The target is a peptidoglycan-binding domain-containing protein from Bacillales.

Target sequence (possibly one domain of the protein): MPVGTIVIVEGPITGHKDLTYHVLVRGSRGTLVQLVQNHLRAAGFYHGTCHGIFDRSTEQAVTQFQKQSNLPVTKQIHETDLLYLGIIE

Starting nanobody, numbered sequentially along the chain: EVQLVESGGGLVQPGGSLRLSCAASGGTSSSHVMGWFRQAPGKEREFVAAINTGSGIKAYADSVKGRFTISADNSKNTAYLQMNSLKPEDTAVYYCAKRRGVGTFDWGQGTLVTVSS

Computed backbone of the complex, before any changes:
Amino acid sequence: MPVGTIVIVEGPITGHKDLTYHVLVRGSRGTLVQLVQNHLRAAGFYHGTCHGIFDRSTEQAVTQFQKQSNLPVTKQIHETDLLYLGIIE
Amino acid sequence: EVQLVESGGGLVQPGGSLRLSCAASGGTSSSHVMGWFRQAPGKEREFVAAINTGSGIKAYADSVKGRFTISADNSKNTAYLQMNSLKPEDTAVYYCAKRRGVGTFDWGQGTLVTVSS
Repeated sequence: MPVGTIVIVEGPITGHKDLTYHVLVRGSRGTLVQLVQNHLRAAGFYHGTCHGIFDRSTEQAVTQFQKQSNLPVTKQIHETDLLYLGIIE
Repeated sequence: EVQLVESGGGLVQPGGSLRLSCAASGGTSSSHVMGWFRQAPGKEREFVAAINTGSGIKAYADSVKGRFTISADNSKNTAYLQMNSLKPEDTAVYYCAKRRGVGTFDWGQGTLVTVSS
């Protein structure tokens, strides 16, 4: 995890072609985390409340999603993960 | 059910170039995300590159950034992977994949790329 990176994301990201997406990590919070949780839950990877806090349960769900998808198992949400979650279209 | 047909694999010398194609046909509209994965002998399948054919957003594995370029031609329902500066480490079967849902894919049969002297 990069030193000094604090990721706080608000609002939906859909349709923003020029936005730089921040890495979501354990402890991240906001609307983008909630959206990630919703997509992971709909697919059966996440079973908790979609509260917008990147907690241990969210991290475990991200990890299983990455493993099943043959993506790098970073346990974090990068742009590639948002793409395959169907969040950035 | 989407059918994916890869082409363009072959034998190439280190430093050479190849262009892979993946033509998609059949099935109903689902995700716009198409991509490439590869599997070298004795290794797990790994992500290479992806494109959202609607938005044009692209993503690459770190190992191929600057050398590989993914693109799409929507009129032909085809994605392309331009592979430049090929290395022996790039030797693998390359699979085209189209995202069906979160964690689910339609896969092609694969095309072999061999980078060797």

Nothing here has been measured experimentally: the structures and binding outcomes are all predictions.

## Design 1: Thr104Val

Thr104Val, in CDR3, is predicted to be severely damaging. Thr104 makes no lasting contact with the target, yet replacing its hydroxyl with a methyl leaves the nanobody without a reliable binding pose. The contacts don't explain this, and the starting design remains the parent.

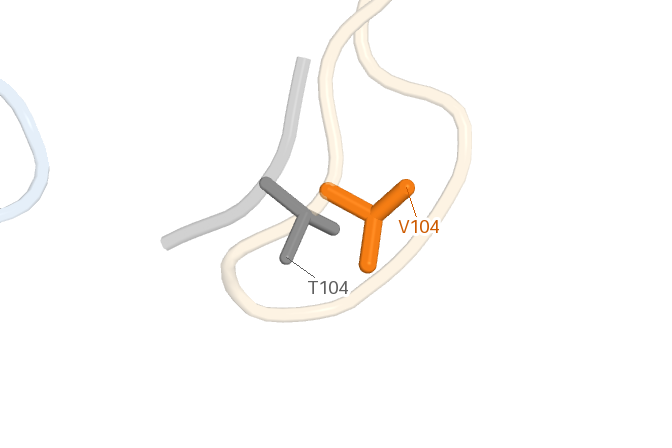
Thr104Val overlaid on the parent's pose, with the old side chain gray and the new one orange; target residues, blue in these close-ups, are too distant to appear. Throughout, dashed lines are the polar contacts of just the one model drawn; the text goes by what most predictions agree on, which may be fewer bonds.

## Design 2: Ile57Asn and Phe105Tyr

With Ile57Asn in CDR2 and Phe105Tyr in CDR3, the nanobody is expected to be a much weaker binder. In the parent, Ile57 lies against target Leu83 and Ile88, and Phe105 against target Ser69 and Tyr84. Both mutations bring polar groups into largely nonpolar contacts, so either could be why the model finds no convincing pose.

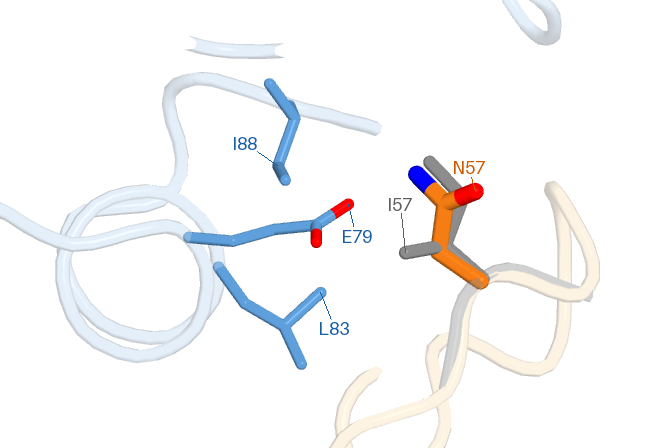
Ile57Asn overlaid on the parent's pose, near target Glu79, Leu83 and Ile88.

## Design 3: Arg99Lys

The CDR3 mutation Arg99Lys is predicted to be advantageous. Arg99 rests on target Tyr84 and hydrogen-bonds to the backbone of target Tyr84 and Leu85. Lysine keeps the packing and the positive charge but gives up those bonds, so the contacts offer no clear reason for the gain. Perhaps the slimmer side chain fits more easily. This design becomes the parent.

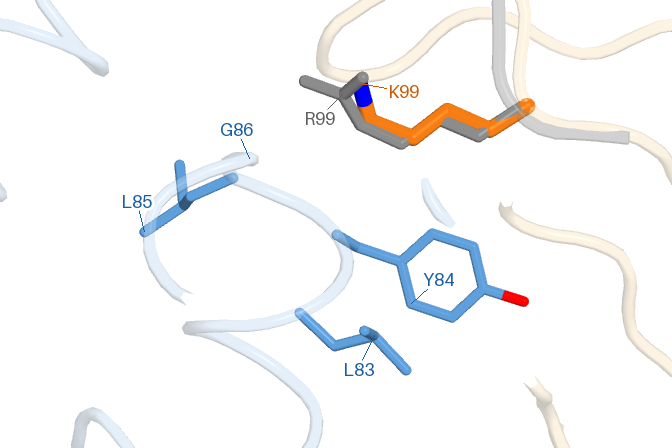
Arg99Lys beside target Leu83, Tyr84, Leu85 and Gly86.

## Design 4: Ala59Arg

Ala59Arg, in CDR2, is expected to give a far weaker binder. The methyl of Ala59 sits against Thr80 in a target helix, and with arginine there the complex cannot be modelled with confidence. A long, charged side chain may be hard to accommodate in the parent's binding orientation.

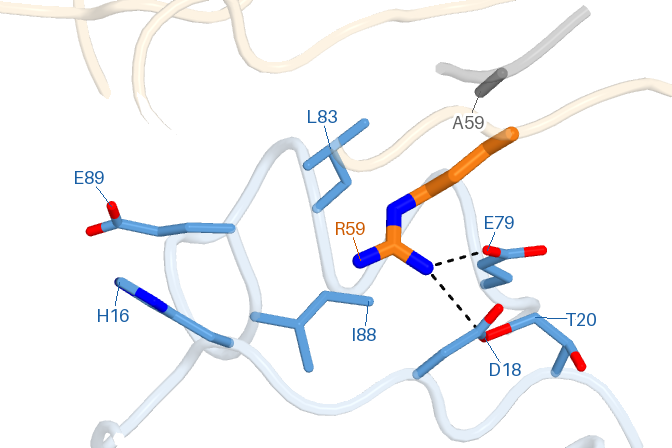
Ala59Arg with nearby target residues, including Glu79, Leu83 and Ile88.

## Design 5: Ile57Phe, Ala59Ser, Lys99Arg and Val102Tyr

Together, Ile57Phe, Ala59Ser, Lys99Arg and Val102Tyr are predicted to be highly damaging. In the parent, Val102 of CDR3 nestles against target Ala43, Phe65 and Leu85, while Ile57 only grazes Leu83, Ile88 and Glu89. The design puts aromatic rings at both positions, adds a hydroxyl next to target Thr80 and undoes the earlier gain at 99. No dependable pose remains, and the blame cannot be assigned to any one mutation.

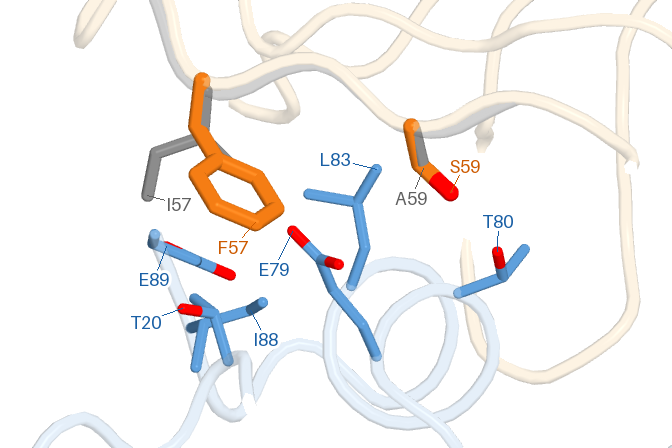
Ile57Phe and Ala59Ser overlaid on the parent's pose, near target Glu79, Thr80, Leu83 and Ile88.

## Design 6: Ala50Met and Val102Met

Combining Ala50Met in CDR2 with Val102Met is expected to make a much weaker binder. Ala50 touches target Tyr84, and Val102 occupies the hydrophobic patch around target Phe65. Methionine has suitable chemistry for both sites but is considerably longer, so crowding at either could explain why the pose becomes uncertain.

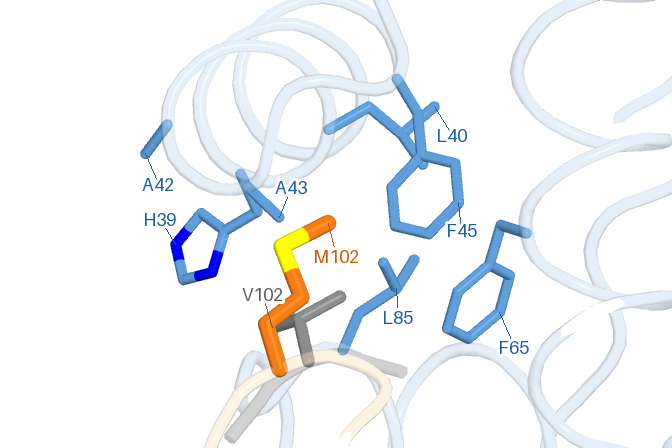
Val102Met overlaid on the parent's pose, near target Ala43, Phe45, Phe65 and Leu85.

## Design 7: Thr104Trp

Thr104Trp is predicted to be very damaging. In the current parent, Thr104 just brushes target Gln68, and the tryptophan variant has no well-defined pose. So slight a contact hardly accounts for the loss, which may instead reflect a change in the shape of CDR3.

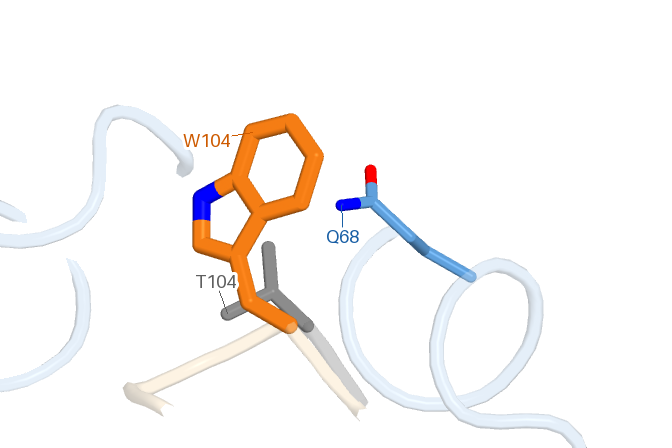
Thr104Trp overlaid on the parent's pose, beside target Gln68.

## Design 8: Thr104Val with Lys99

Tried on the parent carrying Lys99, Thr104Val is again expected to yield a far weaker binder. The faint contact with target Gln68 disappears, and valine makes no steady replacement. Valine is about the size of threonine, so bulk cannot explain all the results here. The hydroxyl may help organize the loop, which both valine and tryptophan would fail to do.

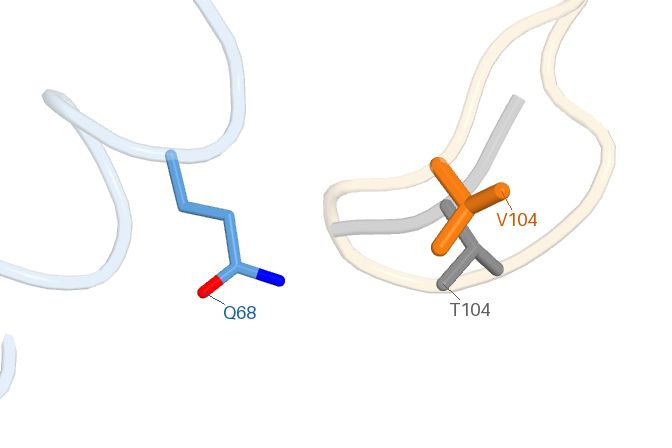
Thr104Val beside target Gln68.

## Design 9: Val102Leu

On its own, Val102Leu is predicted to be strongly damaging. Valine fits against target Ala43, Phe65 and Leu85, whereas leucine leaves no credible pose. Both are hydrophobic, so the site appears to select for size and shape: one extra carbon and a shifted branch point seem too much. The same limit could apply to the tyrosine and methionine tried earlier.

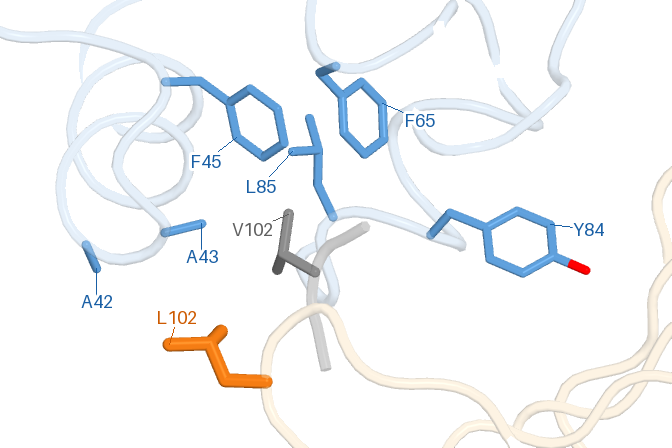
Val102Leu overlaid on the parent's pose, near target Ala43, Phe45, Phe65 and Leu85.

## Design 10: Gly35Leu

A nanobody carrying Gly35Leu, in CDR1, is expected to be a much weaker binder. Gly35 lies at the edge of contact with target Tyr84, and the model cannot settle on a pose once leucine is there. The absence of a side chain probably leaves room that the tyrosine ring needs.

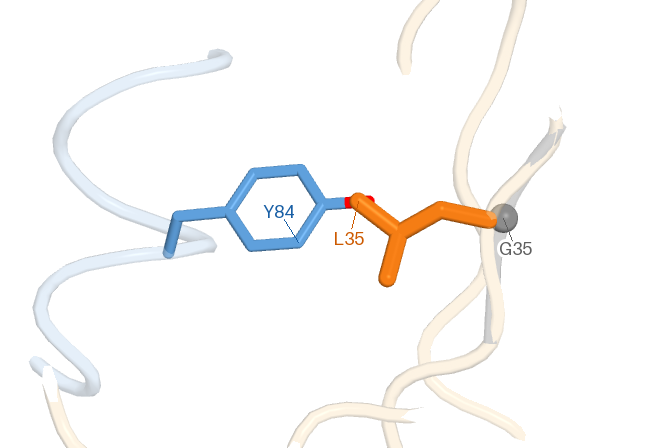
Gly35Leu overlaid on the parent's pose, beside target Tyr84.

## Design 11: Met34Val and Lys58His

The pair Met34Val in CDR1 and Lys58His in CDR2 is predicted to be advantageous. Met34 has no regular target contact, while Val34 lightly touches target Tyr84. Lys58 skims target Glu79, and histidine loses that contact. These changes are too small to explain the gain, and neither mutation is tested alone. Both are carried into the new parent.

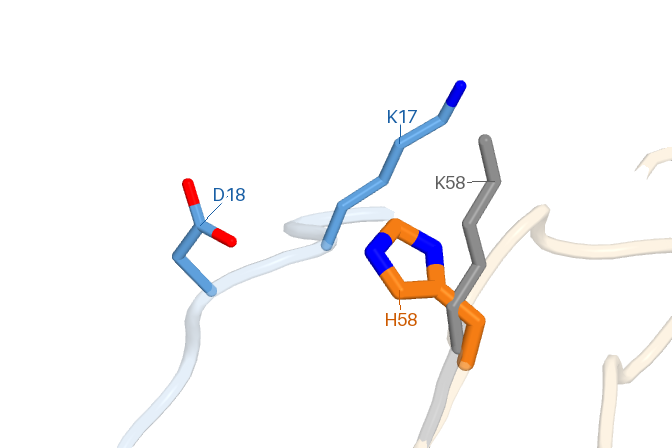
Lys58His near target Lys17 and Asp18.

## Design 12: Gly56Ile, Ile57Val, Ala59Gly and Gly103Asp

Gly56Ile, Ile57Val and Ala59Gly in CDR2, plus Gly103Asp in CDR3, are expected to produce a far weaker binder, with no trustworthy pose. Gly56 has no steady target contact, but the other mutations shorten the side chain near target Leu83 and Ile88, remove the methyl facing Thr80, and replace a glycine whose backbone hydrogen-bonds to Gln68. Lost packing and altered loop conformations are both plausible causes.

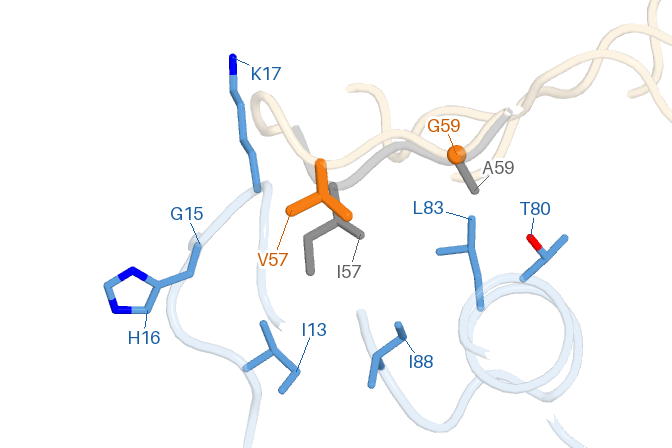
Ile57Val and Ala59Gly overlaid on the parent's pose, near target His16, Thr80, Leu83 and Ile88.

## Design 13: Gly56Tyr and Val102Trp

Introducing Gly56Tyr and Val102Trp is predicted to be severely damaging. Gly56 stays clear of the target, while Val102 contacts target Ala43, Phe45, Phe65 and Leu85. The variant cannot be placed reliably. Tryptophan seems an unlikely fit where even leucine is unfavorable, though Tyr56 may also contribute.

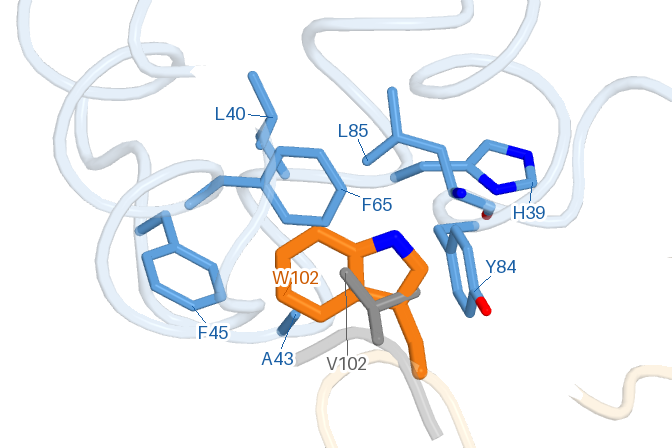
Val102Trp overlaid on the parent's pose, near target Ala43, Phe45, Phe65 and Leu85.

## Design 14: Ile57Gly

Ile57Gly alone is expected to give a much weaker binder. Ile57 makes only glancing contacts with target His16, Lys17, Leu83, Ile88 and Glu89, yet the pose becomes doubtful without it. The side chain may usefully cover the hydrophobic surface of Leu83 and Ile88, and glycine may also loosen CDR2.

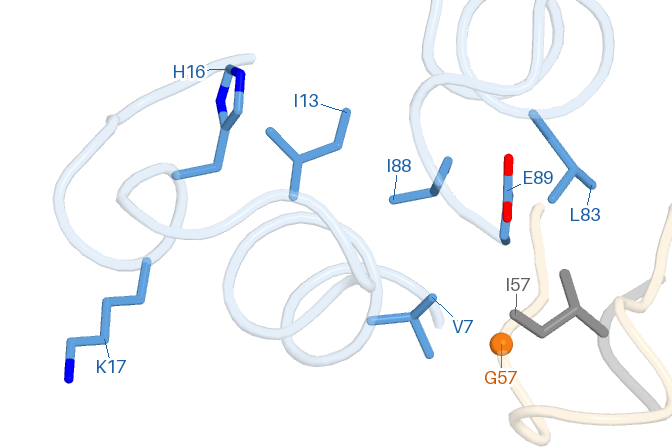
Ile57Gly near target His16, Lys17, Leu83, Ile88 and Glu89.

## Design 15: Gly35Arg

Gly35Arg is predicted to be highly damaging. The glycine's light contact with target Tyr84 gives way to a complex with no clear pose. Charged arginine and nonpolar leucine fare similarly here, which points to a lack of space.

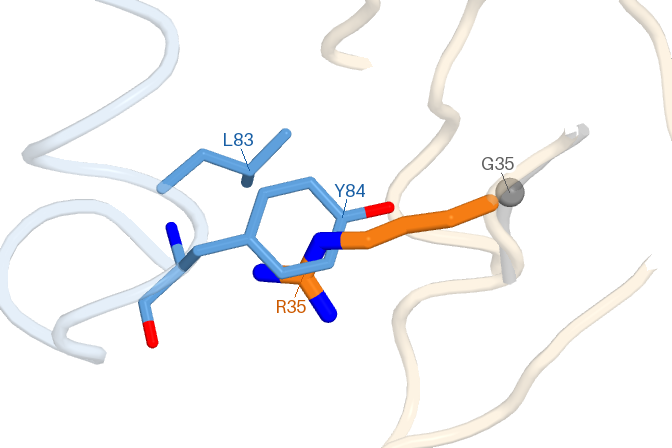
Gly35Arg overlaid on the parent's pose, beside target Leu83 and Tyr84.

## Design 16: Gly35Thr, Ser55Ala, Ala59Arg and Phe105Glu

With Gly35Thr, Ser55Ala, Ala59Arg and Phe105Glu, the design is expected to be a far weaker binder. It does form new polar contacts. Thr35 hydrogen-bonds to target Tyr84, Arg59 trades target Thr80 for Ile88 and a salt bridge with Glu79, and Glu105 hydrogen-bonds to target Ser69 while staying against Tyr84. Ala55 keeps only a faint contact with target Glu89.

However, the pose shifts. Framework Phe37 moves off target Asn70 toward Leu71, Pro72 and Thr80, and both Arg45 and the Phe47 backbone lose their hydrogen bonds to Asn70. The new bonds apparently do not make up for the altered fit, though no single mutation can be blamed.

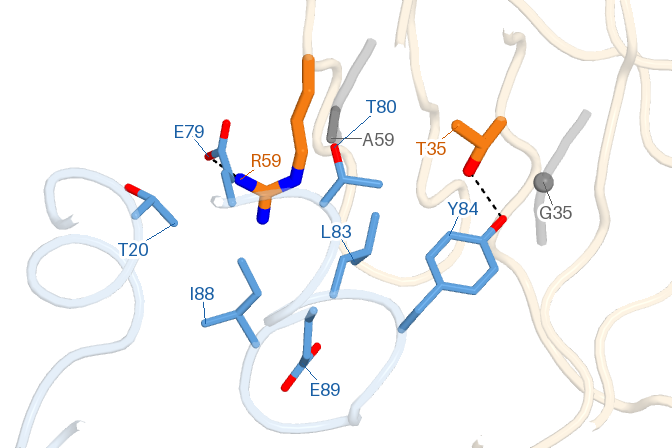
Ala59Arg and Gly35Thr with nearby target residues, including Glu79, Thr80, Tyr84 and Ile88.

## Design 17: Ser30Thr

Ser30Thr, in CDR1, is predicted to be tolerated, with essentially no change. Neither residue makes a persistent target contact, as might be expected for a position outside the interface. The parent is kept.

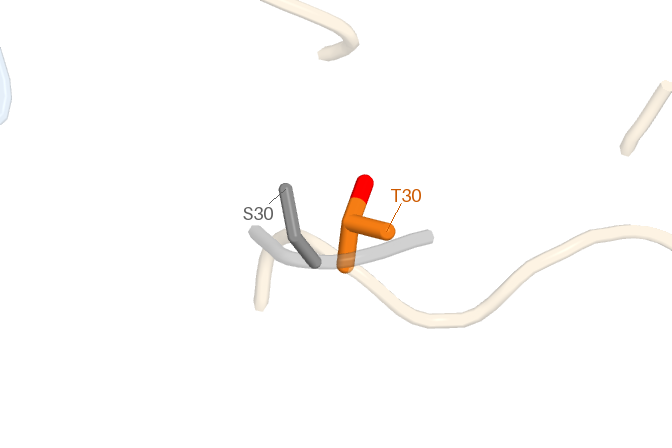
Ser30Thr, with no target residue near enough to be drawn.

## Design 18: Ser29Asn, Ala50Val, Asn52Gly and Ile57Leu

Ser29Asn in CDR1, with Ala50Val, Asn52Gly and Ile57Leu in CDR2, is expected to make a stronger binder. Val50 keeps alanine's contact with target Tyr84 and also reaches Thr80 and Leu83. Where Ile57 only grazed the surface, Leu57 sits firmly against target Tyr21, Glu79, Leu83 and Ile88. Position 29 still has no steady target contact.

Gly52 gives up asparagine's packing against target Glu89, but binder His32 and Val33 now meet that residue. Binder Phe37 gains target Leu71, while Arg45 loses its hydrogen bond to target Asn70. Closer hydrophobic packing is a plausible source of the gain, although the mutations are not tested separately. All four are kept.

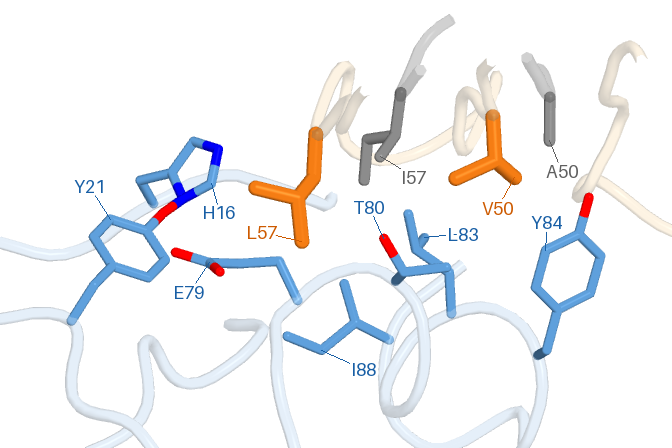
Ile57Leu and Ala50Val with nearby target residues, including Tyr21, Thr80, Leu83, Tyr84 and Ile88.

## What this target wants from a binder

Design 18 is the best overall. It has a confidently modelled interface and is expected to be a much stronger binder than the starting nanobody, from which it differs by Ser29Asn, Met34Val, Ala50Val, Asn52Gly, Ile57Leu, Lys58His and Arg99Lys.

Final sequence: EVQLVESGGGLVQPGGSLRLSCAASGGTNSSHVVGWFRQAPGKEREFVAVIGTGSGLHAYADSVKGRFTISADNSKNTAYLQMNSLKPEDTAVYYCAKKRGVGTFDWGQGTLVTVSS

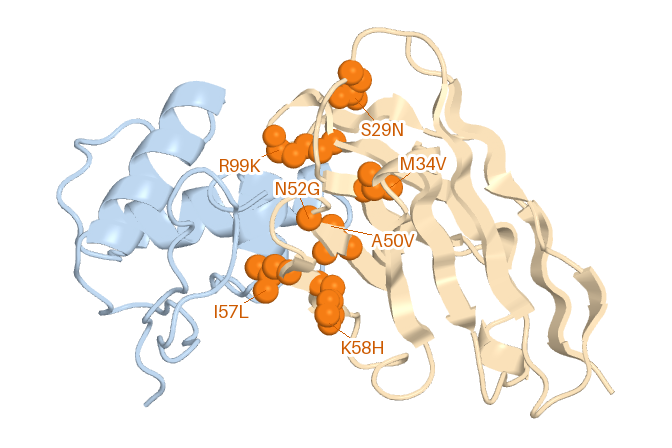
The final complex, with the target pale blue, the binder pale orange and the side chains that differ from the start as orange spheres.

The predictions favor a close, mostly hydrophobic fit around target Tyr84, which is surrounded by binder Val33, Phe37, Phe47, Val50, Lys99 and Phe105. Lysine is preferred to arginine at 99, and position 35 does best as glycine. Along the same target helix, the favored combination is compact valine at 50, alanine at 59 against Thr80, and leucine at 57 over Leu83 and Ile88. The patch formed by target Ala43, Phe45, Phe65 and Leu85 is best served by valine at binder position 102.

The modelled hydrogen bonds rely heavily on backbone atoms: binder Phe47 pairs with target Asn70, Gly103 with Gln68, and Gly54 and Ser55 with Glu89. Thr104 is worth keeping despite its minimal contact.

The predictions argue against larger side chains at binder positions 35 and 102, arginine at 59, glycine at 57 and hydrophobic replacements at 104. They also caution against counting on new hydrogen bonds or salt bridges when these come with a displaced pose.